Researcher: The target is a fungal extracellular membrane protein with a CFEM domain: MKAFFVALLALPTTLAAPLASEFPMQSLECTCMNAAGETRASGICQYLGGLLNSPGEWCFRAVSWAPAMDTVFNNEKCAEMWGSEWKKGFCKPVTLCQGLGGPDYYTPC

The starting nanobody is: QVQLQESGGGLVQAGGSLRLSCAASGTISSSNPMGWYRQAPGKEREFVATILFSFLTFYADSVKGRFTISRDNAKNTVYLQMNSLKPEDTAVYYCAVLIPEDPGRNRYSAYWGQGTQVTVSS

The predicted pose of the binder on its target:
């Protein structure tokens, strides 16, 4: 049983919460990982409305209209995007605040 | 500038199907994701599906297995095949392209269509 899978079930889904964004907001940041523990999300992350959180390549949802990142960085999609070396998707909790562009834009806090 | 025009919405019975189309005019490439979003009355706009590079697809969990996104790059058109429709799918459906302008400052341009109404009766 993976702890981040339980945490995903406990997070309020921003897709199901129709009210204006309230900050700080609980969200997920996600990546694809190889056997060495290296992280990869760059390119795909930014094209889908995400940004990378340091250190490593952890993709958080940077705009309110972006997909939830666990629908992007799962095992099936990681293998499809980067090949079998990178087939493991991982997500962890991240707290987001309002970014510089207004309430539809997010940044880790 | 990019201009998007949706079509194919309408009234359908629960369990039915609809196919949405979105034709883009202006300068876009297959590397620019095109997608579908929806907004029900009193709710925020939510992600439905997106396609990148004409093949890499992503779906909201609520529609996975029922909806299929596809793209015809020669026609600059994206499609959403919606099967097994439920009353909860009732919304205005928007086509969009998302272009990051300044990712370091969390700045994105989203180009939206006018929307097409989908109504699913029980």
């Amino acid at each position: 049983m993976k702890a981040f899978f339980v945490a995903l079930l406990a997070l309020p889904t921003t897709l199901a919460a129709p009210l204006a964004s309230e900050f700080p907001m609980q969200s997920l940041e996600c990546t694809c990982m190889n056997a060495a523990g290296e992280t990869r999300a760059s390119g795909i992350c930014q094209y889908l409305g995400g940004l990378l959180n340091s250190p490593g390549e952890w993709c958080f949802r940077a705009v309110s209209w972006a997909p939830a990142m666990d629908t992007v960085f799962n095992n099936e999609k990681c293998a499809e995007m980067w090949g079998s070396e990178w087939k493991k998707g991982f997500c962890k909790p991240v707290t987001l605040c309002q970014g510089l562009g207004g309430p539809d834009y997010y940044t880790p806090c | 500038q990019v201009q998007l025009q949706e079509s194919g919405g309408g009234l359908v019975q629960a369990g039915g199907s609809l196919r949405l189309s979105c034709a883009a005019s202006g300068t876009i490439s297959s590397s620019n994701p095109m997608g579908w979003y929806r907004q029900a009355p009193g709710k925020e706009r939510e992600f439905v599906a997106t396609i990148l590079f004409s093949f890499l697809t992503f779906y909201a969990d609520s529609v996975k297995g029922r909806f299929t996104i596809s793209r015809d790059n020669a026609k600059n058109t994206v499609y959403l095949q919606m099967n097994s429709l439920k009353p909860e799918d009732t919304a205005v459906y928007y086509c969009a392209v998302l272009i990051p302008e300044d990712p370091g400052r969390n700045r994105y341009s989203a180009y939206w269509g006018q929307g097409t109404q989908v109504t699913v009766s029980s």

How does it sit?

Modeller: The structures and outcomes here are all computed, not measured. Numbering runs sequentially along each chain, not by an antibody scheme. CDR1 and CDR2 lie against a target helix bearing Tyr47 and Leu48, and CDR2 also reaches target Lys77, Glu80 and Met81. CDR3 covers target residues 49 to 51 and joins the framework around target Trp65.

Researcher: The first trial has Pro33→Ala in CDR1, Thr57→Val in CDR2 and Leu98→Trp in CDR3. Pro33 rests on target Tyr47, Thr57's backbone hydrogen-bonds to target Lys77, and Leu98 meets target Leu48 and Trp65. Would swapping these in improve our hit?

Modeller: No, the prediction is a large setback, with no reliable pose. Tryptophan may crowd the interface, but the three effects can't be separated.

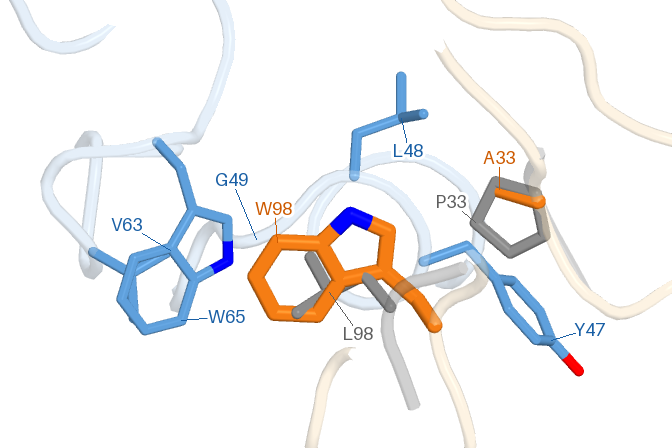
Leu98→Trp and Pro33→Ala overlaid on the earlier pose near target Tyr47 and Trp65, with old side chains gray, new ones orange and target residues blue. In every panel, a dashed line is a polar contact in that particular model; a bond that most other predictions lack is treated as absent in the text.

Researcher: Next come Tyr59→Arg, Tyr108→Gly and Ala110→Val. Tyr59 grazes target Thr71, and Ala110 meets target Trp65. In CDR3, Tyr108 covers target Gly49, Leu51 and Val63 and hydrogen-bonds to the Gly50 backbone. Worth keeping?

Modeller: No, predicted binding declines sharply. Arg59 and Val110 keep their predecessors' contacts, but glycine leaves the ring's patch bare, which is the likeliest cost.

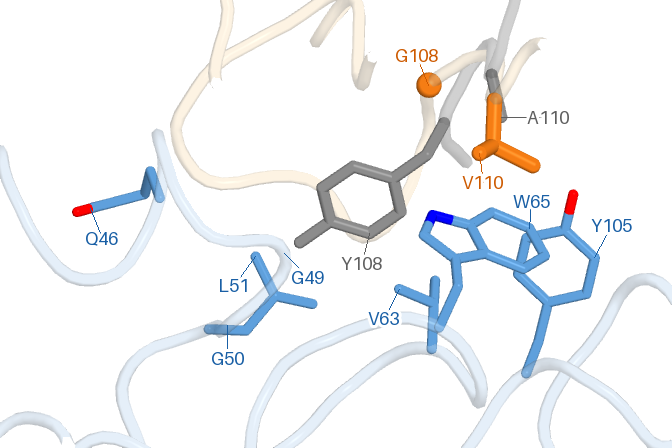
Tyr108→Gly and Ala110→Val near target Leu51, Val63 and Trp65.

Researcher: Take Leu52→Ile, Pro103→Ile and Tyr108→Phe. Our Leu52 sits on target Tyr47, Pro103 brushes target Leu51, and Tyr108 has its hydrogen bond. Would this variant lose grip?

Modeller: No, its predicted grip tightens, and it becomes the baseline. Ile52 keeps its contact, and Ile103 skims target Ser42 and Gln46. Phe108 gives up the hydrogen bond but adds packing on target Gln46 and Trp65, while our framework Arg45 and Phe47 also engage Trp65. A nonpolar ring may settle better here, though the credit is shared.

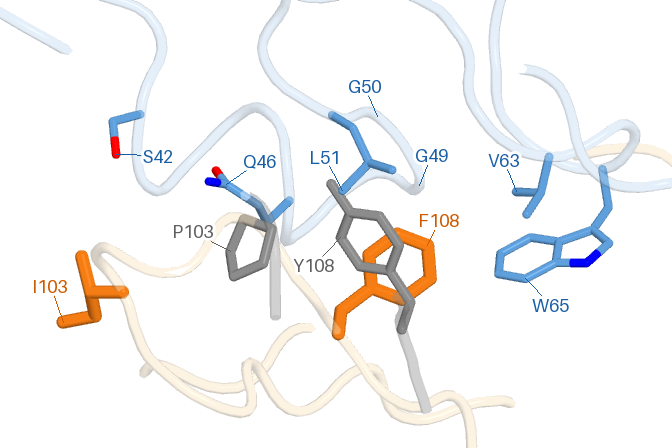
Tyr108→Phe and Pro103→Ile near target Gln46 and Trp65, with the old binder overlaid on the new pose.

Researcher: Phe55 skims target Glu80, and Pro100 lies on target Tyr47. Do Phe55→Trp and Pro100→Val favour or disfavour binding?

Modeller: They favour predicted binding, and both join the baseline. Trp55 stays peripheral, while Val100 packs on target Gln46 as well as Tyr47. Its branched side chain may fit that helix better.

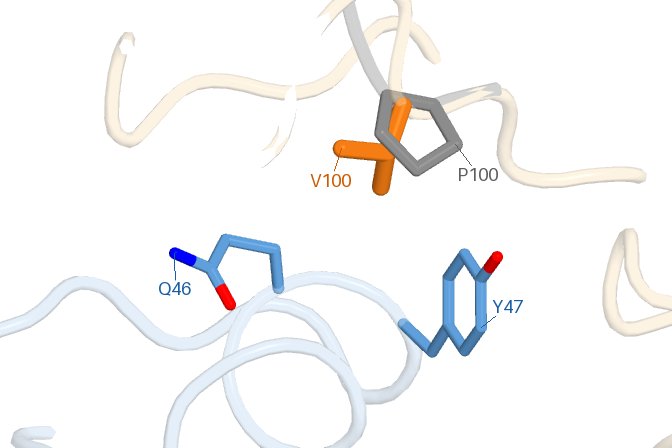
Pro100→Val beside target Gln46 and Tyr47.

Researcher: Phe58 contacts target Leu48, Val72, Lys77 and Met81, and Phe108 spans target Gln46, Gly49, Leu51, Val63 and Trp65. Would Phe58→Tyr with Phe108→Leu mature affinity?

Modeller: No, predicted affinity erodes badly. Tyr58 shifts toward target Ile44 and Tyr47, leaving Val72 and Met81, and Leu108 misses target Gln46, Val63 and Trp65. The hydroxyl may be unwelcome in a greasy site, and leucine looks too small.

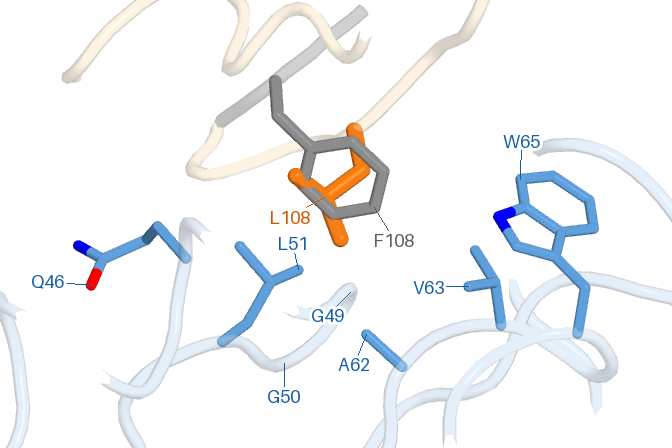
Phe108→Leu near target Leu51, Val63 and Trp65.

Researcher: Asn106 packs on target Leu51 and Leu52 and hydrogen-bonds to target Gln46 and the Leu52 backbone. Can I order Asn106→Thr, with Phe108→Leu at that same broad patch, without losing binding?

Modeller: No, predicted binding drops. Thr106 makes neither hydrogen bond, and Leu108 keeps only target Gly49 and Leu51. Both probably lack the reach.

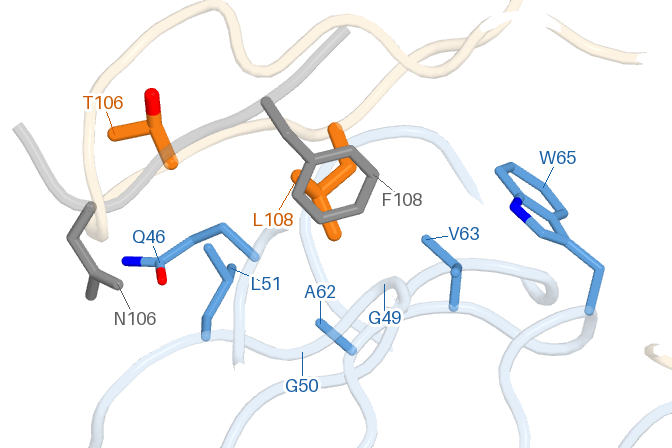
Phe108→Leu and Asn106→Thr near target Gln46 and Leu51.

Researcher: Ser31 just brushes target Tyr47. Would Ser31→Thr improve our hit, combined with Asn106→Arg and Phe108→Gly at those two CDR3 sites?

Modeller: No, it's a large predicted setback. Thr31 stays marginal, Arg106 loses the hydrogen bonds and Gly108 hardly reaches the target. Our Arg45 and Phe47 also release target Trp65, suggesting the disruption spreads to the framework.

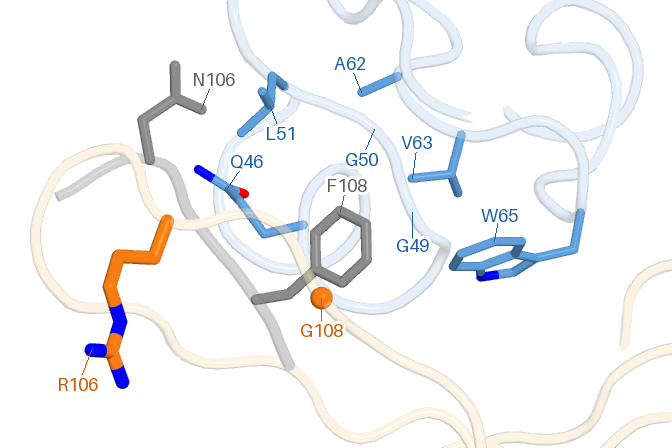
Phe108→Gly and Asn106→Arg near target Gln46, Leu51 and Trp65.

Researcher: Leu56 lies on target Glu80 and Met81, next to Thr57's bond to target Lys77. Would Leu56→Val and Thr57→Ser be worth adopting, with Asn106→Tyr beside target Gln46?

Modeller: No, modelled binding declines steeply. Ser57 keeps the backbone bond, but the shorter Val56 only grazes target Met81. Tyr106 still bonds to target Gln46, though not to the Leu52 backbone. Either loss could matter.

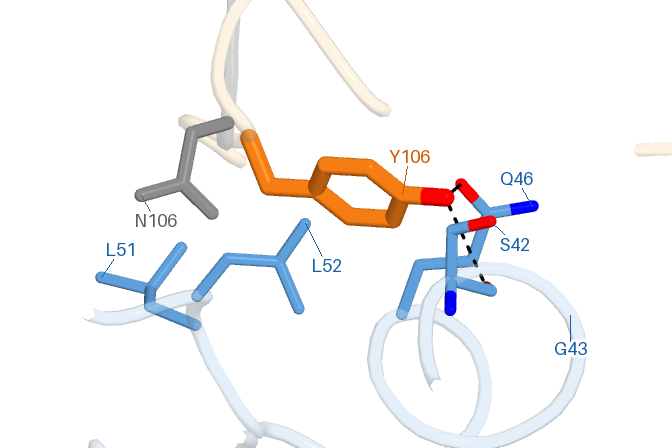
Asn106→Tyr near target Gln46, Leu51 and Leu52.

Researcher: Asn106→Gly removes the amide facing target Gln46, and Phe108→Tyr restores the original ring by target Val63. Would that lose grip?

Modeller: Yes, predicted grip loosens greatly. Gly106 loses both hydrogen bonds, Tyr108 packs only on target Gly49 and Val63, and several contacts with target Trp65 vanish. The hydroxyl may hinder packing, but glycine could also unsettle the loop.

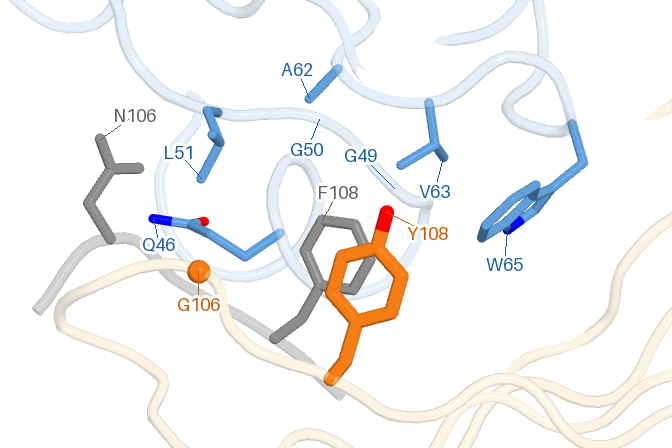
Phe108→Tyr and Asn106→Gly near target Gly49, Val63 and Trp65.

Researcher: Ser31 and Val100 sit by target Tyr47, and Thr57 by target Lys77. Do Ser31→Tyr, Thr57→Glu and Val100→Tyr favour binding?

Modeller: They strongly disfavour it in the prediction. Tyr31 and Glu57 keep the old contacts, and Tyr100 even adds a hydrogen bond to the target Gln46 backbone. But our Arg45, Phe47 and Leu98 lose target Trp65, so the added bulk may shift the pose.

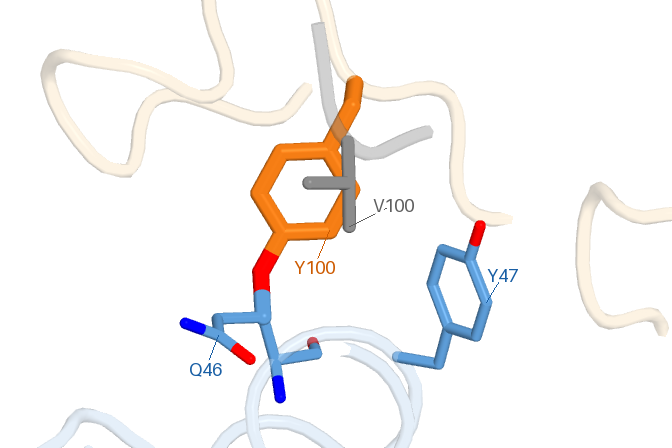
Val100→Tyr beside target Gln46 and Tyr47.

Researcher: Pro33 rests on target Tyr47 and Ala110 on target Trp65. Would Pro33→Ala with Ala110→Val mature affinity?

Modeller: Yes, predicted affinity matures, giving a new baseline. Both keep their partners, while our Ile52 gains target Leu48 and our Phe53 gains target Ile44 and Tyr47. Alanine may let CDR2 settle closer, and valine offers more nonpolar surface. Each appeared earlier in a losing combination, so context matters.

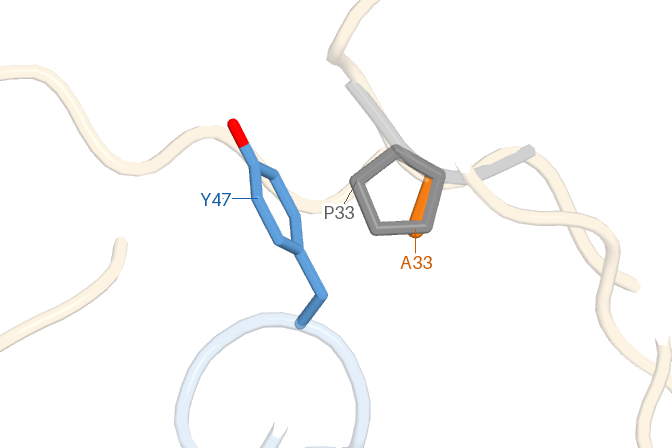
Pro33→Ala beside target Tyr47, with the old binder overlaid on the new pose.

Researcher: Leu98 now contacts target Tyr47, Leu48 and Trp65, and Ile103 contacts target Gly43. Can I safely order Leu98→Val with Ile103→Gln?

Modeller: Yes, predicted binding holds steady, and the baseline stays. Val98 keeps only target Tyr47, and Gln103 has no lasting contact. Our Phe47 and Thr50 pick up target Leu48, perhaps compensating.

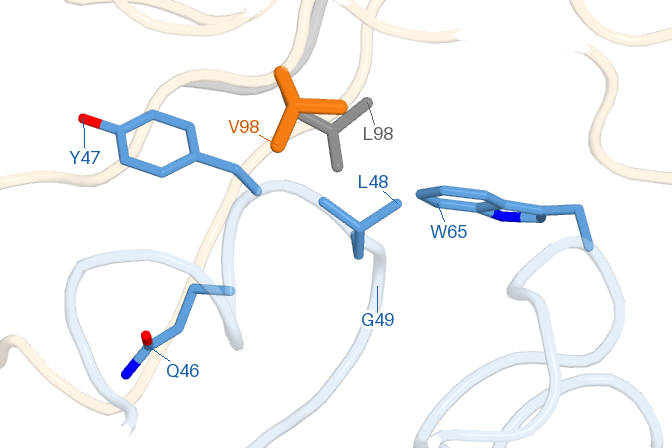
Leu98→Val near target Tyr47, Leu48 and Trp65.

Researcher: Asn32 skims target Tyr47, Leu56 covers target Glu80 and Met81, and Phe108 holds its broad patch. Would Asn32→Asp, Leu56→Gly and Phe108→Leu improve our hit?

Modeller: No, that's a predicted setback. Asp32 remains marginal, Gly56 loses touch, and Leu108 again misses target Val63 and Trp65. Lost nonpolar packing is the probable reason.

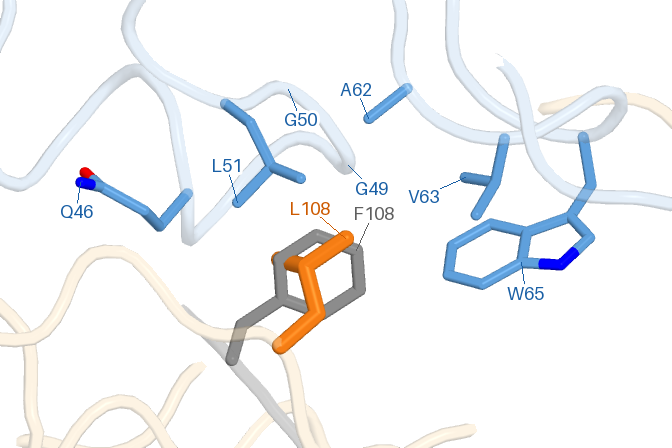
Phe108→Leu near target Gln46, Val63 and Trp65.

Researcher: Thr50 brushes target Leu48, Thr57 bonds to target Lys77, and Leu98 bridges target Tyr47, Leu48 and Trp65. Are Thr50→Arg, Thr57→Gly and Leu98→Gly worth adopting?

Modeller: No, predicted binding declines drastically, and no trustworthy pose emerges. A bulky charge beside target Leu48 and a cavity at our position 98 are both plausible causes.

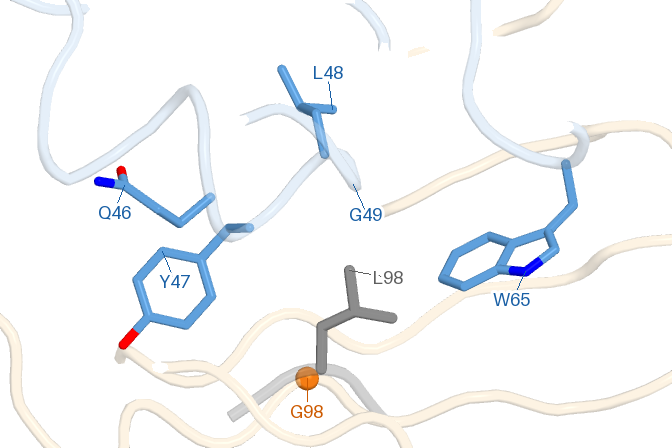
Leu98→Gly overlaid on the earlier pose near target Tyr47, Leu48 and Trp65.

Researcher: Would Leu98→Ile at that bridge, with Ile103→Leu against target Gly43, lose grip?

Modeller: No, predicted grip stays about the same, so the baseline stands. Ile98 keeps target Tyr47 and Trp65, our Phe47 and Thr50 take over target Leu48, and Leu103 keeps target Gly43. Similar size and chemistry probably suffice.

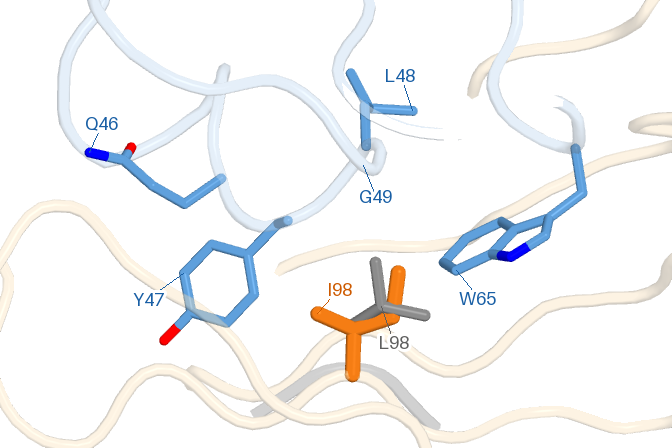
Leu98→Ile near target Tyr47, Leu48 and Trp65.

Researcher: Trp55 grazes target Glu80, and Ile103 sits on target Gly43. Do Trp55→His and Ile103→Asn favour or disfavour binding?

Modeller: Neither, by prediction, and they aren't adopted. His55 stays peripheral and Asn103 loses contact, suggesting that both positions contribute little.

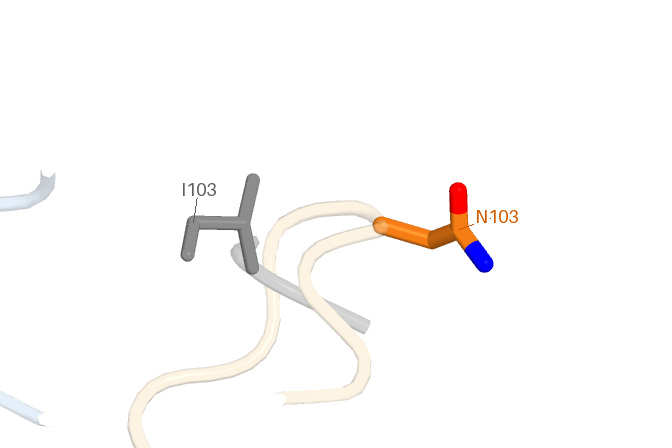
Ile103→Asn, with the old binder overlaid on the new pose and no target residue close enough to show.

Researcher: Which design is best overall?

Modeller: The one carrying Pro33→Ala, Leu52→Ile, Phe55→Trp, Pro100→Val, Pro103→Ile, Tyr108→Phe and Ala110→Val. It has a confident modelled interface and far better predicted binding than the start: QVQLQESGGGLVQAGGSLRLSCAASGTISSSNAMGWYRQAPGKEREFVATIIFSWLTFYADSVKGRFTISRDNAKNTVYLQMNSLKPEDTAVYYCAVLIVEDIGRNRFSVYWGQGTQVTVSS

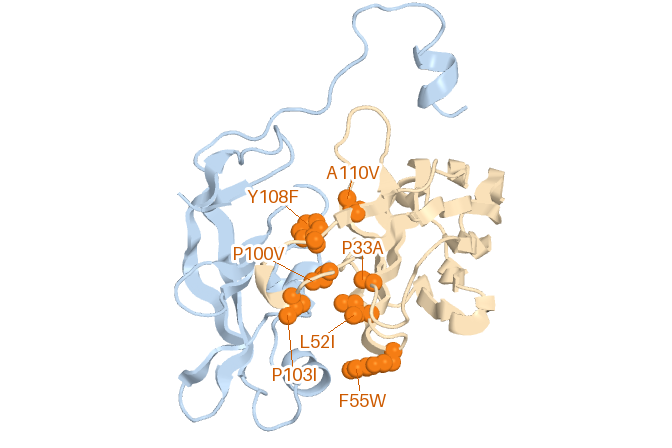
The whole final complex, with the target pale blue, the binder pale orange and side chains that differ from the start as orange spheres.

Researcher: What does this target want from a binder?

Modeller: The predictions favour nonpolar cover over target Tyr47, Leu48 and Trp65. On the binder, that means phenylalanines at 58 and 108, a small residue at 33, and aliphatic side chains at 52, 98, 100 and 110, supported by the framework around target Trp65. They also favour keeping Leu56 against target Met81 and Asn106 for its hydrogen bonds, while binder positions 55 and 103 look tolerant.

Avoid shrinking binder residues 56 or 108, replacing Asn106, or putting glycine or tryptophan at 98. Every variant replacing Thr57 also fares far worse, even when its backbone bond survives. These replacements all come in combinations, so each position's role remains an inference.